A nanobody against flavodoxin

An isoleucine on a beta strand lies at the center of this site on the flavodoxin of Eremococcus coleocola, with an acidic helix running alongside. The binder is a nanobody. All the complexes here are computer models, and the binding outcomes are predictions drawn from them rather than measurements.

Target sequence: MHKALIIYSSLTGNTAQIADILADELEDRQIDVIILDAMEADPVDLLEYDIICIGSYTFGNDAEIPDEMLDYYEEIATMDLSGKPFGVFGSGDDYYPKFATVVDDFEAQLIKSGAIKVAPGVKTNIAPDTEEELEAIQTLAQALADYFK

Starting nanobody: QVQLVESGGGLVQTGGSLRLSCAASGRTDELKAVGWFRQAPGKEREFVSSILWSDDITFYANSVKGRFTISRDNAKNTVYLQMNSLKAEDTAVYYCAASDKPPRYINRPDYFAYWGQGTQVTVSS

Modelled complex:
């Protein structure tokens, strides 16, 4: 059975809700899932898993990467993640000009480090509560699971 | 029901070592993970280390990585925390915690349903 690691940071719980739904979808597809809060996790743990996922919120008017995720962003660039399909997700607020761009930032870093994009990253406005947002999570989980079939 | 009893705390000088034990009893065959948390005066309880019950996969807080080692002895239903190179900031009450749920959020206290009463570790210069 393949194993997935989700590392996430969440300020108001919205990004954690995405992680929960993604984990449910992956487990339904026979993938063992571990979720770690980024505040207390080491980015090198990603090397031990078949499937890797990063969840982050953005903050400030400039949609900046949260402080607790900066080490992950920087350290991922130095890692060899070849052969690993990945997912990226995050919650933002479309009131601000930049919407959930941390998802795009982490996607680029993971590709640079050899990981394989299998589906679009998931961006939600606040909580993951629209049909489109929930379908995006399901599509990501399906693509991650299908990579090993 | 699972009961957890910690032991091995005490007073030690900076640079020293201690080994904590967490003995589990009750329905231990249903456990999925065991972890260590600590709480210093005036601070929130923070993650130290955890171990998956079935396959010995371990996780560490950044502040203890390289200095602390978690391990288990399933024959004795006991989890250990070997703490080396102790620093003053390691002073805290250390709690053992366990969960019988699928291992999500294994570095967060709200994942764990069963808690010991804690053991004091004091690191003095």
């Amino acid at each position: 059975m393949h194993k997935a690691l989700i590392i996430y940071s969440s300020l108001t719980g919205n990004t954690a809700q995405i992680a929960d739904i993604l984990a449910d979808e992956l487990e339904d597809r026979q993938i063992d899932v571990i979720i770690l809060d980024a505040m207390e996790a080491d980015p090198v743990d990603l090397l031990e898993y078949d499937i890797i996922c990063i969840g982050s919120y953005t903050f400030g008017n400039d949609a900046e990467i949260p402080d607790e995720m900066l080490d992950y962003y920087e350290e991922i660039a130095t890692m060899d993640l070849s052969g690993k399909p990945f997912g990226v997700f995050g919650s933002g607020d479309d009131y601000y000009p930049k919407f959930a761009t941390v998802v795009d930032d982490f996607e680029a870093q993971l590709i640079k480090s050899g990981a394989i994009k299998v589906a679009p990253g998931v961006k939600t406005n606040i909580a993951p509560d629209t049909e489109e947002e929930l379908e995006a999570i399901q599509t990501l989980a399906q693509a991650l699971a299908d990579y090993f079939k | 029901q699972v009961q957890l009893v910690e032991s091995g705390g005490g007073l030690v000088q900076t640079g020293g070592s201690l080994r904590l034990s967490c003995a589990a009893s009750g329905r231990t065959d249903e456990l999925k993970a065991v972890g260590w948390f600590r709480q210093a005066p005036g601070k929130e309880r923070e993650f130290v280390s955890s171990i998956l019950w079935s396959d010995d996969i371990t996780f560490y807080a950044n502040s203890v990585k390289g200095r602390f080692t978690i391990s288990r002895d399933n024959a004795k239903n006991t989890v250990y925390l070997q703490m080396n190179s102790l620093k003053a900031e390691d002073t805290a009450v250390y709690y053992c915690a366990a969960s019988d749920k699928p291992p999500r959020y294994i570095n967060r206290p709200d994942y764990f349903a069963y808690w010991g009463q804690g053991t004091q570790v004091t690191v003095s210069s």

Numbering runs sequentially along each chain, not by an antibody scheme. The central isoleucine is the target's I34, in the strand from D32 to L36, and the helix carries D20, A23, D24 and E27. At the start, the binder's CDR3 lies along the strand and reaches the helix, CDR2 meets the target's I34, L36 and K3, and the framework touches a loop bearing E40 and D42. Every substitution is in the binder, and the starting design is the first running best.

Q: What does P102L, in CDR3, do?

A: It brings a large predicted gain. The proline has no lasting contact with the target, whereas the leucine rests against the target's D32 and I34, probably burying more of the strand's nonpolar surface. Other contacts shift too. The binder's R104 gains a salt bridge and a backbone hydrogen bond with the target's D20, and its N62 bonds to the backbone of the target's M39. The binder's F47 and L52 lose their packing, and K65 its salt bridge to the target's D45. This variant becomes the running best.

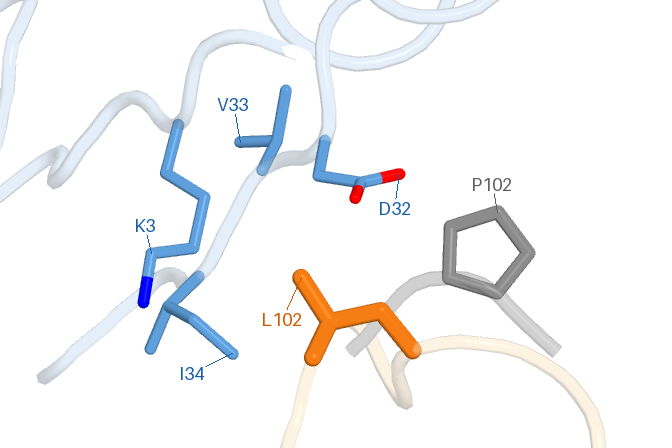
P102L near the target's K3, D32, V33 and I34, with the old binder laid onto the new pose, the old side chain gray, the new one orange and target residues blue. Only one of the repeated predictions is pictured each time, with dashes for its possible hydrogen bonds; the discussion ignores those that don't recur across predictions.

Q: How does S54D/D110E, in CDR2 and CDR3, compare?

A: The pair is predicted to be harmless, with no gain either. The serine only grazes the target's K3, and the aspartate forms no steady bridge to that lysine despite its opposite charge. Position 110 stays off the target with either acid. The running best stands.

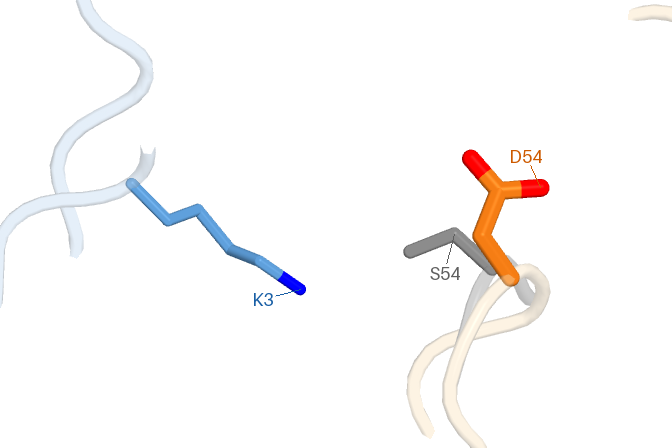
S54D with the target's K3.

Q: What follows from I106P/F112Y, both in CDR3?

A: The variant is predicted to bind far better. Proline covers the target's I34 and L36 just as isoleucine does, and neither aromatic residue at 112 engages the target. In CDR2, the binder's L52 returns to the target's I34, and its I57 settles against the target's Y49. Proline may stiffen the loop in a shape that suits the strand, but the contacts at the changed positions do not explain the gain, and neither substitution is tested alone. Both enter the running best.

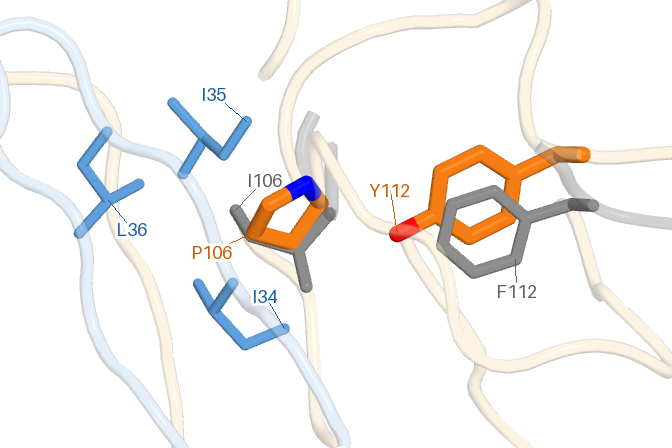
I106P/F112Y with the target's I34, I35 and L36.

Q: How does D55N/Y105E, in CDR2 and CDR3, fare?

A: It ranks far lower. In the running best, the binder's D55 forms a salt bridge with the target's K3, while Y105 lies against the target's D20 and I35 and hydrogen-bonds to D20. The variant cannot be placed reliably, so its contacts are unknown. Asparagine gives up the charge that complements the lysine, and glutamate would bring a negative charge near an aspartate while removing a ring. Either could matter, and neither is kept.

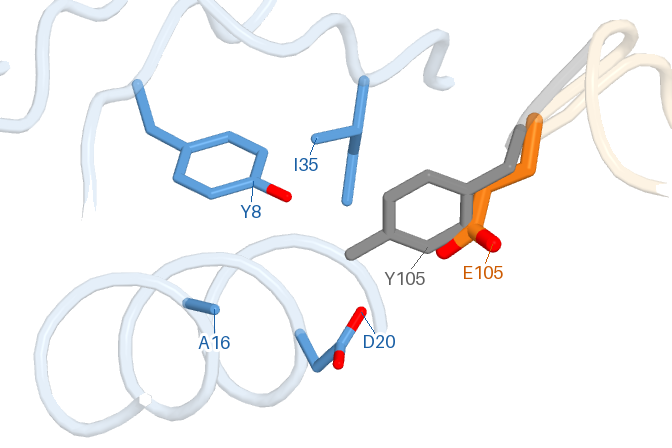
Y105E near the target's Y8, A16, D20 and I35, with the variant laid onto the earlier design's pose.

Q: What is the effect of S99E, in CDR3?

A: Predicted binding is about the same. Neither serine nor glutamate holds a contact with the target, so the added charge appears too remote to matter. The running best keeps its serine.

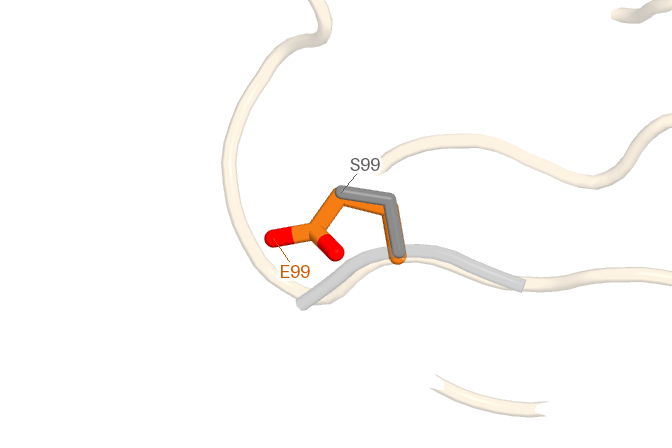
S99E, with no target residue close enough to draw.

Q: What does S54D, in CDR2, do on its own?

A: It ranks about level with the running best and is not carried forward. Position 54 now has no regular partner on the target with either side chain. Although it neighbors the binder's D55, it does not share that residue's access to the target's K3.

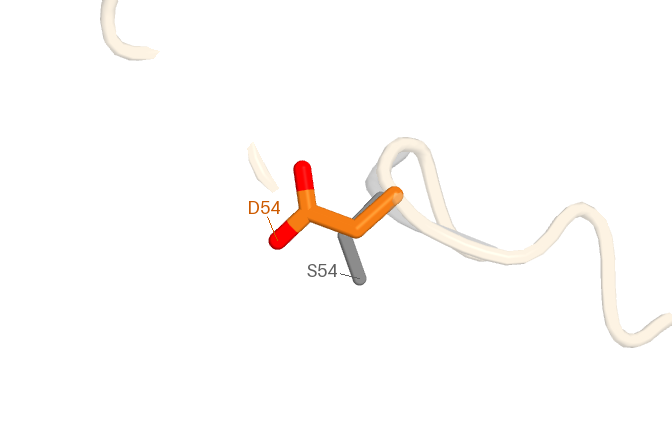
S54D, with no target residue near enough to show.

Q: What comes of Y105W, in CDR3?

A: The result is a large predicted loss. Tryptophan keeps the hydrogen bond to the target's D20 and the contact with I35, and it reaches the target's Y8, but it no longer lies against D20. Elsewhere, the binder's K65 gains a hydrogen bond to the backbone of the target's E40, and its L52 leaves the target's I34. These modest exchanges do not readily explain so large a drop, though the bulkier ring may seat the binder less well. Tyrosine stays.

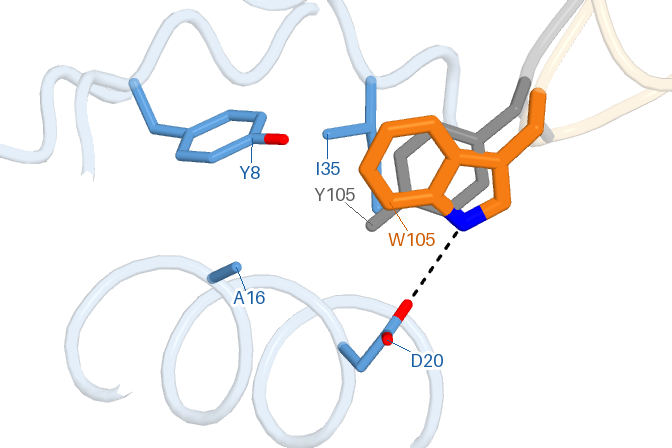
Y105W with the target's Y8, A16, D20 and I35.

Q: Where does I57V/L102P, in CDR2 and CDR3, rank?

A: It ranks far lower than the running best. The binder's I57 leans on the target's K3 and Y49, which the shorter valine only brushes. Proline at 102 gives up the leucine's hold on the target's I34 and just skims D32, and the binder's L52 also loses I34. Undoing P102L probably contributes, given its earlier effect alone, but the valine's share is unknown. Both are dropped.

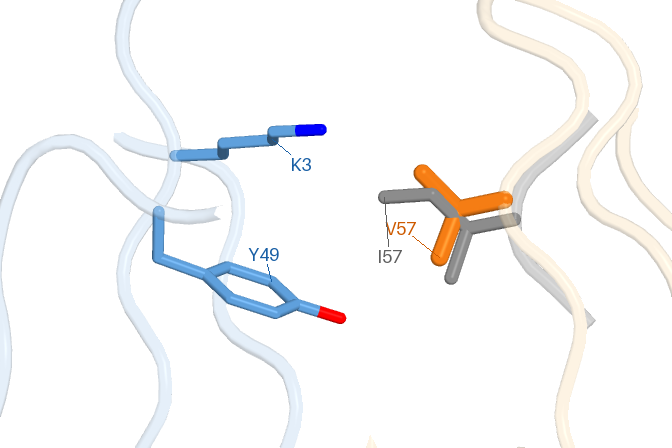
I57V with the target's K3 and Y49.

Q: How does D29S, in CDR1, compare?

A: It is predicted to be harmless, without being helpful. Position 29 stays clear of the target before and after. The binder's I57 picks up a contact with the target's E48, with no evident benefit. The running best is unchanged.

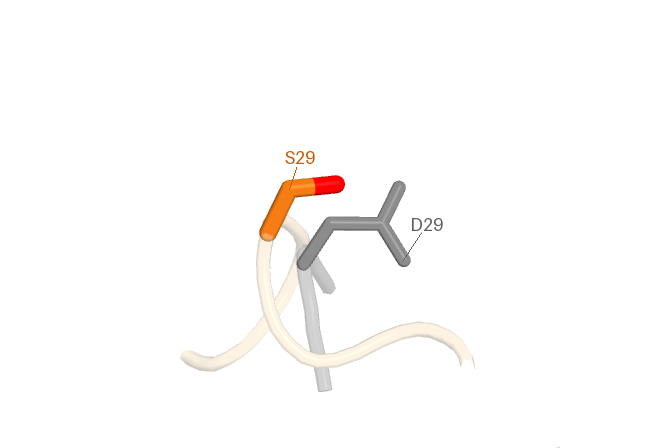
D29S, with no target residue within drawing range.

Q: What happens with P103R, in CDR3?

A: It is predicted to be very harmful. The proline has only a glancing contact with the target's I34, and the arginine variant yields no trustworthy pose, so contacts say little here. The proline may shape the loop for its neighbors L102 and R104, or a long charged side chain may fit poorly beside the strand. Proline is retained.

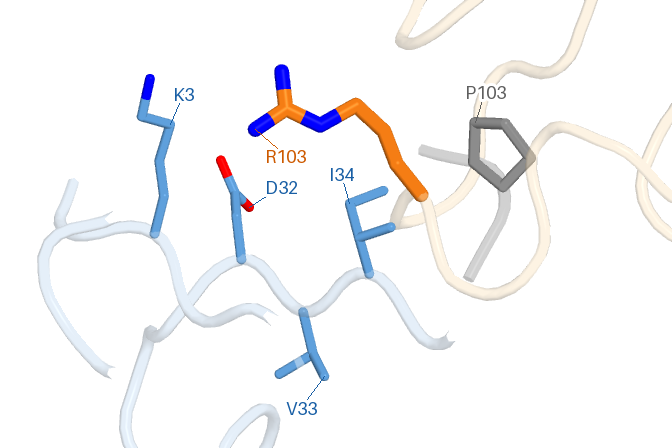
P103R near the target's K3, D32, V33 and I34.

Q: What does S54D/S99E, in CDR2 and CDR3, do?

A: Predicted binding hardly moves. As in the single variants, neither position engages the target before or after the change, and the added negative charge seems to be tolerated away from the interface. The pair is not adopted.

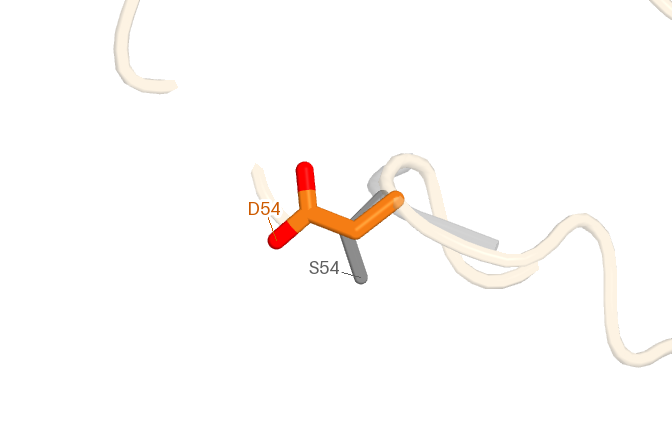
S54D, with no target residue close enough to appear.

Q: How does L102P/R104N, both in CDR3, fare?

A: This variant is predicted to bind far worse. Proline at 102 loses the target's D32 and I34. The binder's R104 forms salt bridges with the target's D20, D24 and E27, hydrogen-bonds to the backbone of D20, and lies along A23 and I35. Asparagine keeps the packing and backbone pairing with I35 and hydrogen-bonds to E27 and the backbone of V33, but being neutral it forms no salt bridges. Both changes plausibly cost something, in unknown proportion, and the running best stands.

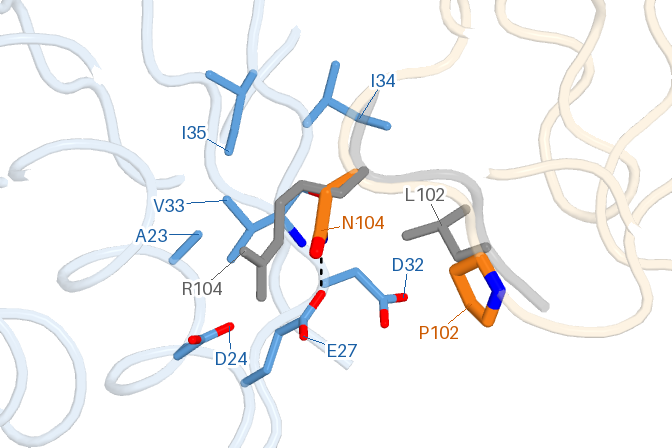
L102P/R104N with the target's A23, D24, E27 and the strand from D32 to I35.

Q: What is the outcome of L52I/F59S, both in CDR2?

A: It is a predicted loss. Isoleucine at 52 is only marginally in touch with the target's I34. Serine at 59 trades the ring's cover of the target's I34 and L36 for a hydrogen bond to the backbone of E40. The binder's F47, S54 and I57 gain contacts with the target's E40, K3 and E48 respectively, while its N62 loses the target's M39. The new contacts apparently do not repay the lost nonpolar cover, though the substitutions cannot be judged separately. Neither is kept.

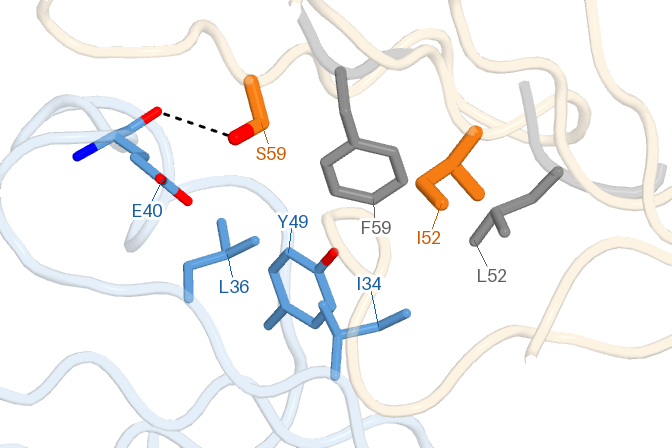
L52I/F59S with the target's I34, L36, E40 and Y49.

Q: What does R104L, in CDR3, do?

A: It ranks far lower. Leucine preserves the backbone pairing with the target's I35 and nestles against A23, V33 and I35, but all the arginine's bonds to D20, D24 and E27 disappear. The binder's L52 also slips off the target's I34. Nonpolar packing seems unable to replace a positive charge beside this acidic helix. Arginine stays.

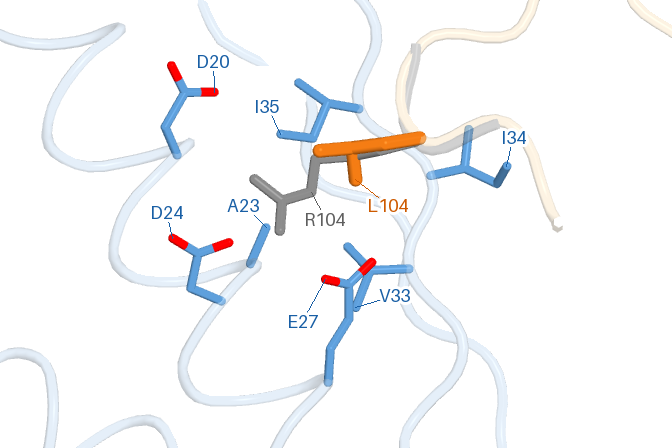
R104L with the target's D20, A23, D24, E27, V33, I34 and I35.

Q: What does R104K, in CDR3, do?

A: It is predicted to be harmful, though less so than R104L. Lysine retains the salt bridges to the target's D24 and E27, along with the packing and backbone pairing at I35, but loses D20 and A23. Charge thus seems to do part of the job, while arginine's longer reach and broad guanidinium group let it span more of the helix. The running best keeps R104.

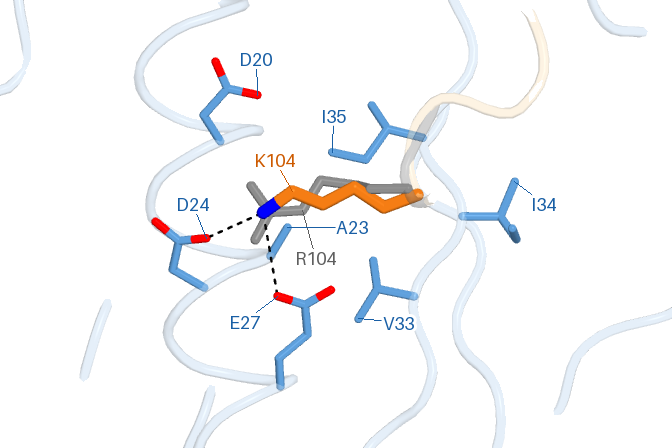
R104K with the target's D20, A23, D24, E27, V33, I34 and I35.

The best design overall is P102L/I106P/F112Y. It is predicted to bind far better than the start, and its interface is modeled with confidence.

Final nanobody: QVQLVESGGGLVQTGGSLRLSCAASGRTDELKAVGWFRQAPGKEREFVSSILWSDDITFYANSVKGRFTISRDNAKNTVYLQMNSLKAEDTAVYYCAASDKLPRYPNRPDYYAYWGQGTQVTVSS

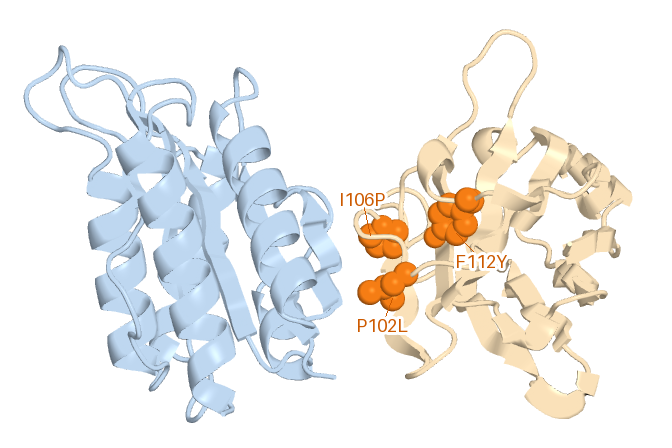
The final complex, with the target pale blue, the binder pale orange and the side chains that differ from the start as orange spheres.

The predictions favor a binder that covers the target's I34 and L36 with nonpolar side chains. Leucine at binder position 102 has the most direct support. L52, F59 and P106 complete the cover, and I57 extends it to the target's K3 and Y49, although these positions are tested only in pairs. Against the acidic helix, the predictions favor arginine at 104, with its backbone paired to the target's I35, followed by tyrosine at 105 bonded to the target's D20. Around the edge, the binder's D55 and K65 complement the target's K3 and D42, while its N62, N107 and R108 hydrogen-bond to the target's M39, E40 and Y8, though none of these contacts is tested alone.

The changes to avoid, on these predictions, are proline at 102, arginine at 103, leucine or lysine at 104 and tryptophan at 105, along with combinations that thin the nonpolar cover or remove both D55 and Y105. The substitutions tried at binder positions 29, 54, 99 and 110 lie outside the steady interface and make little predicted difference.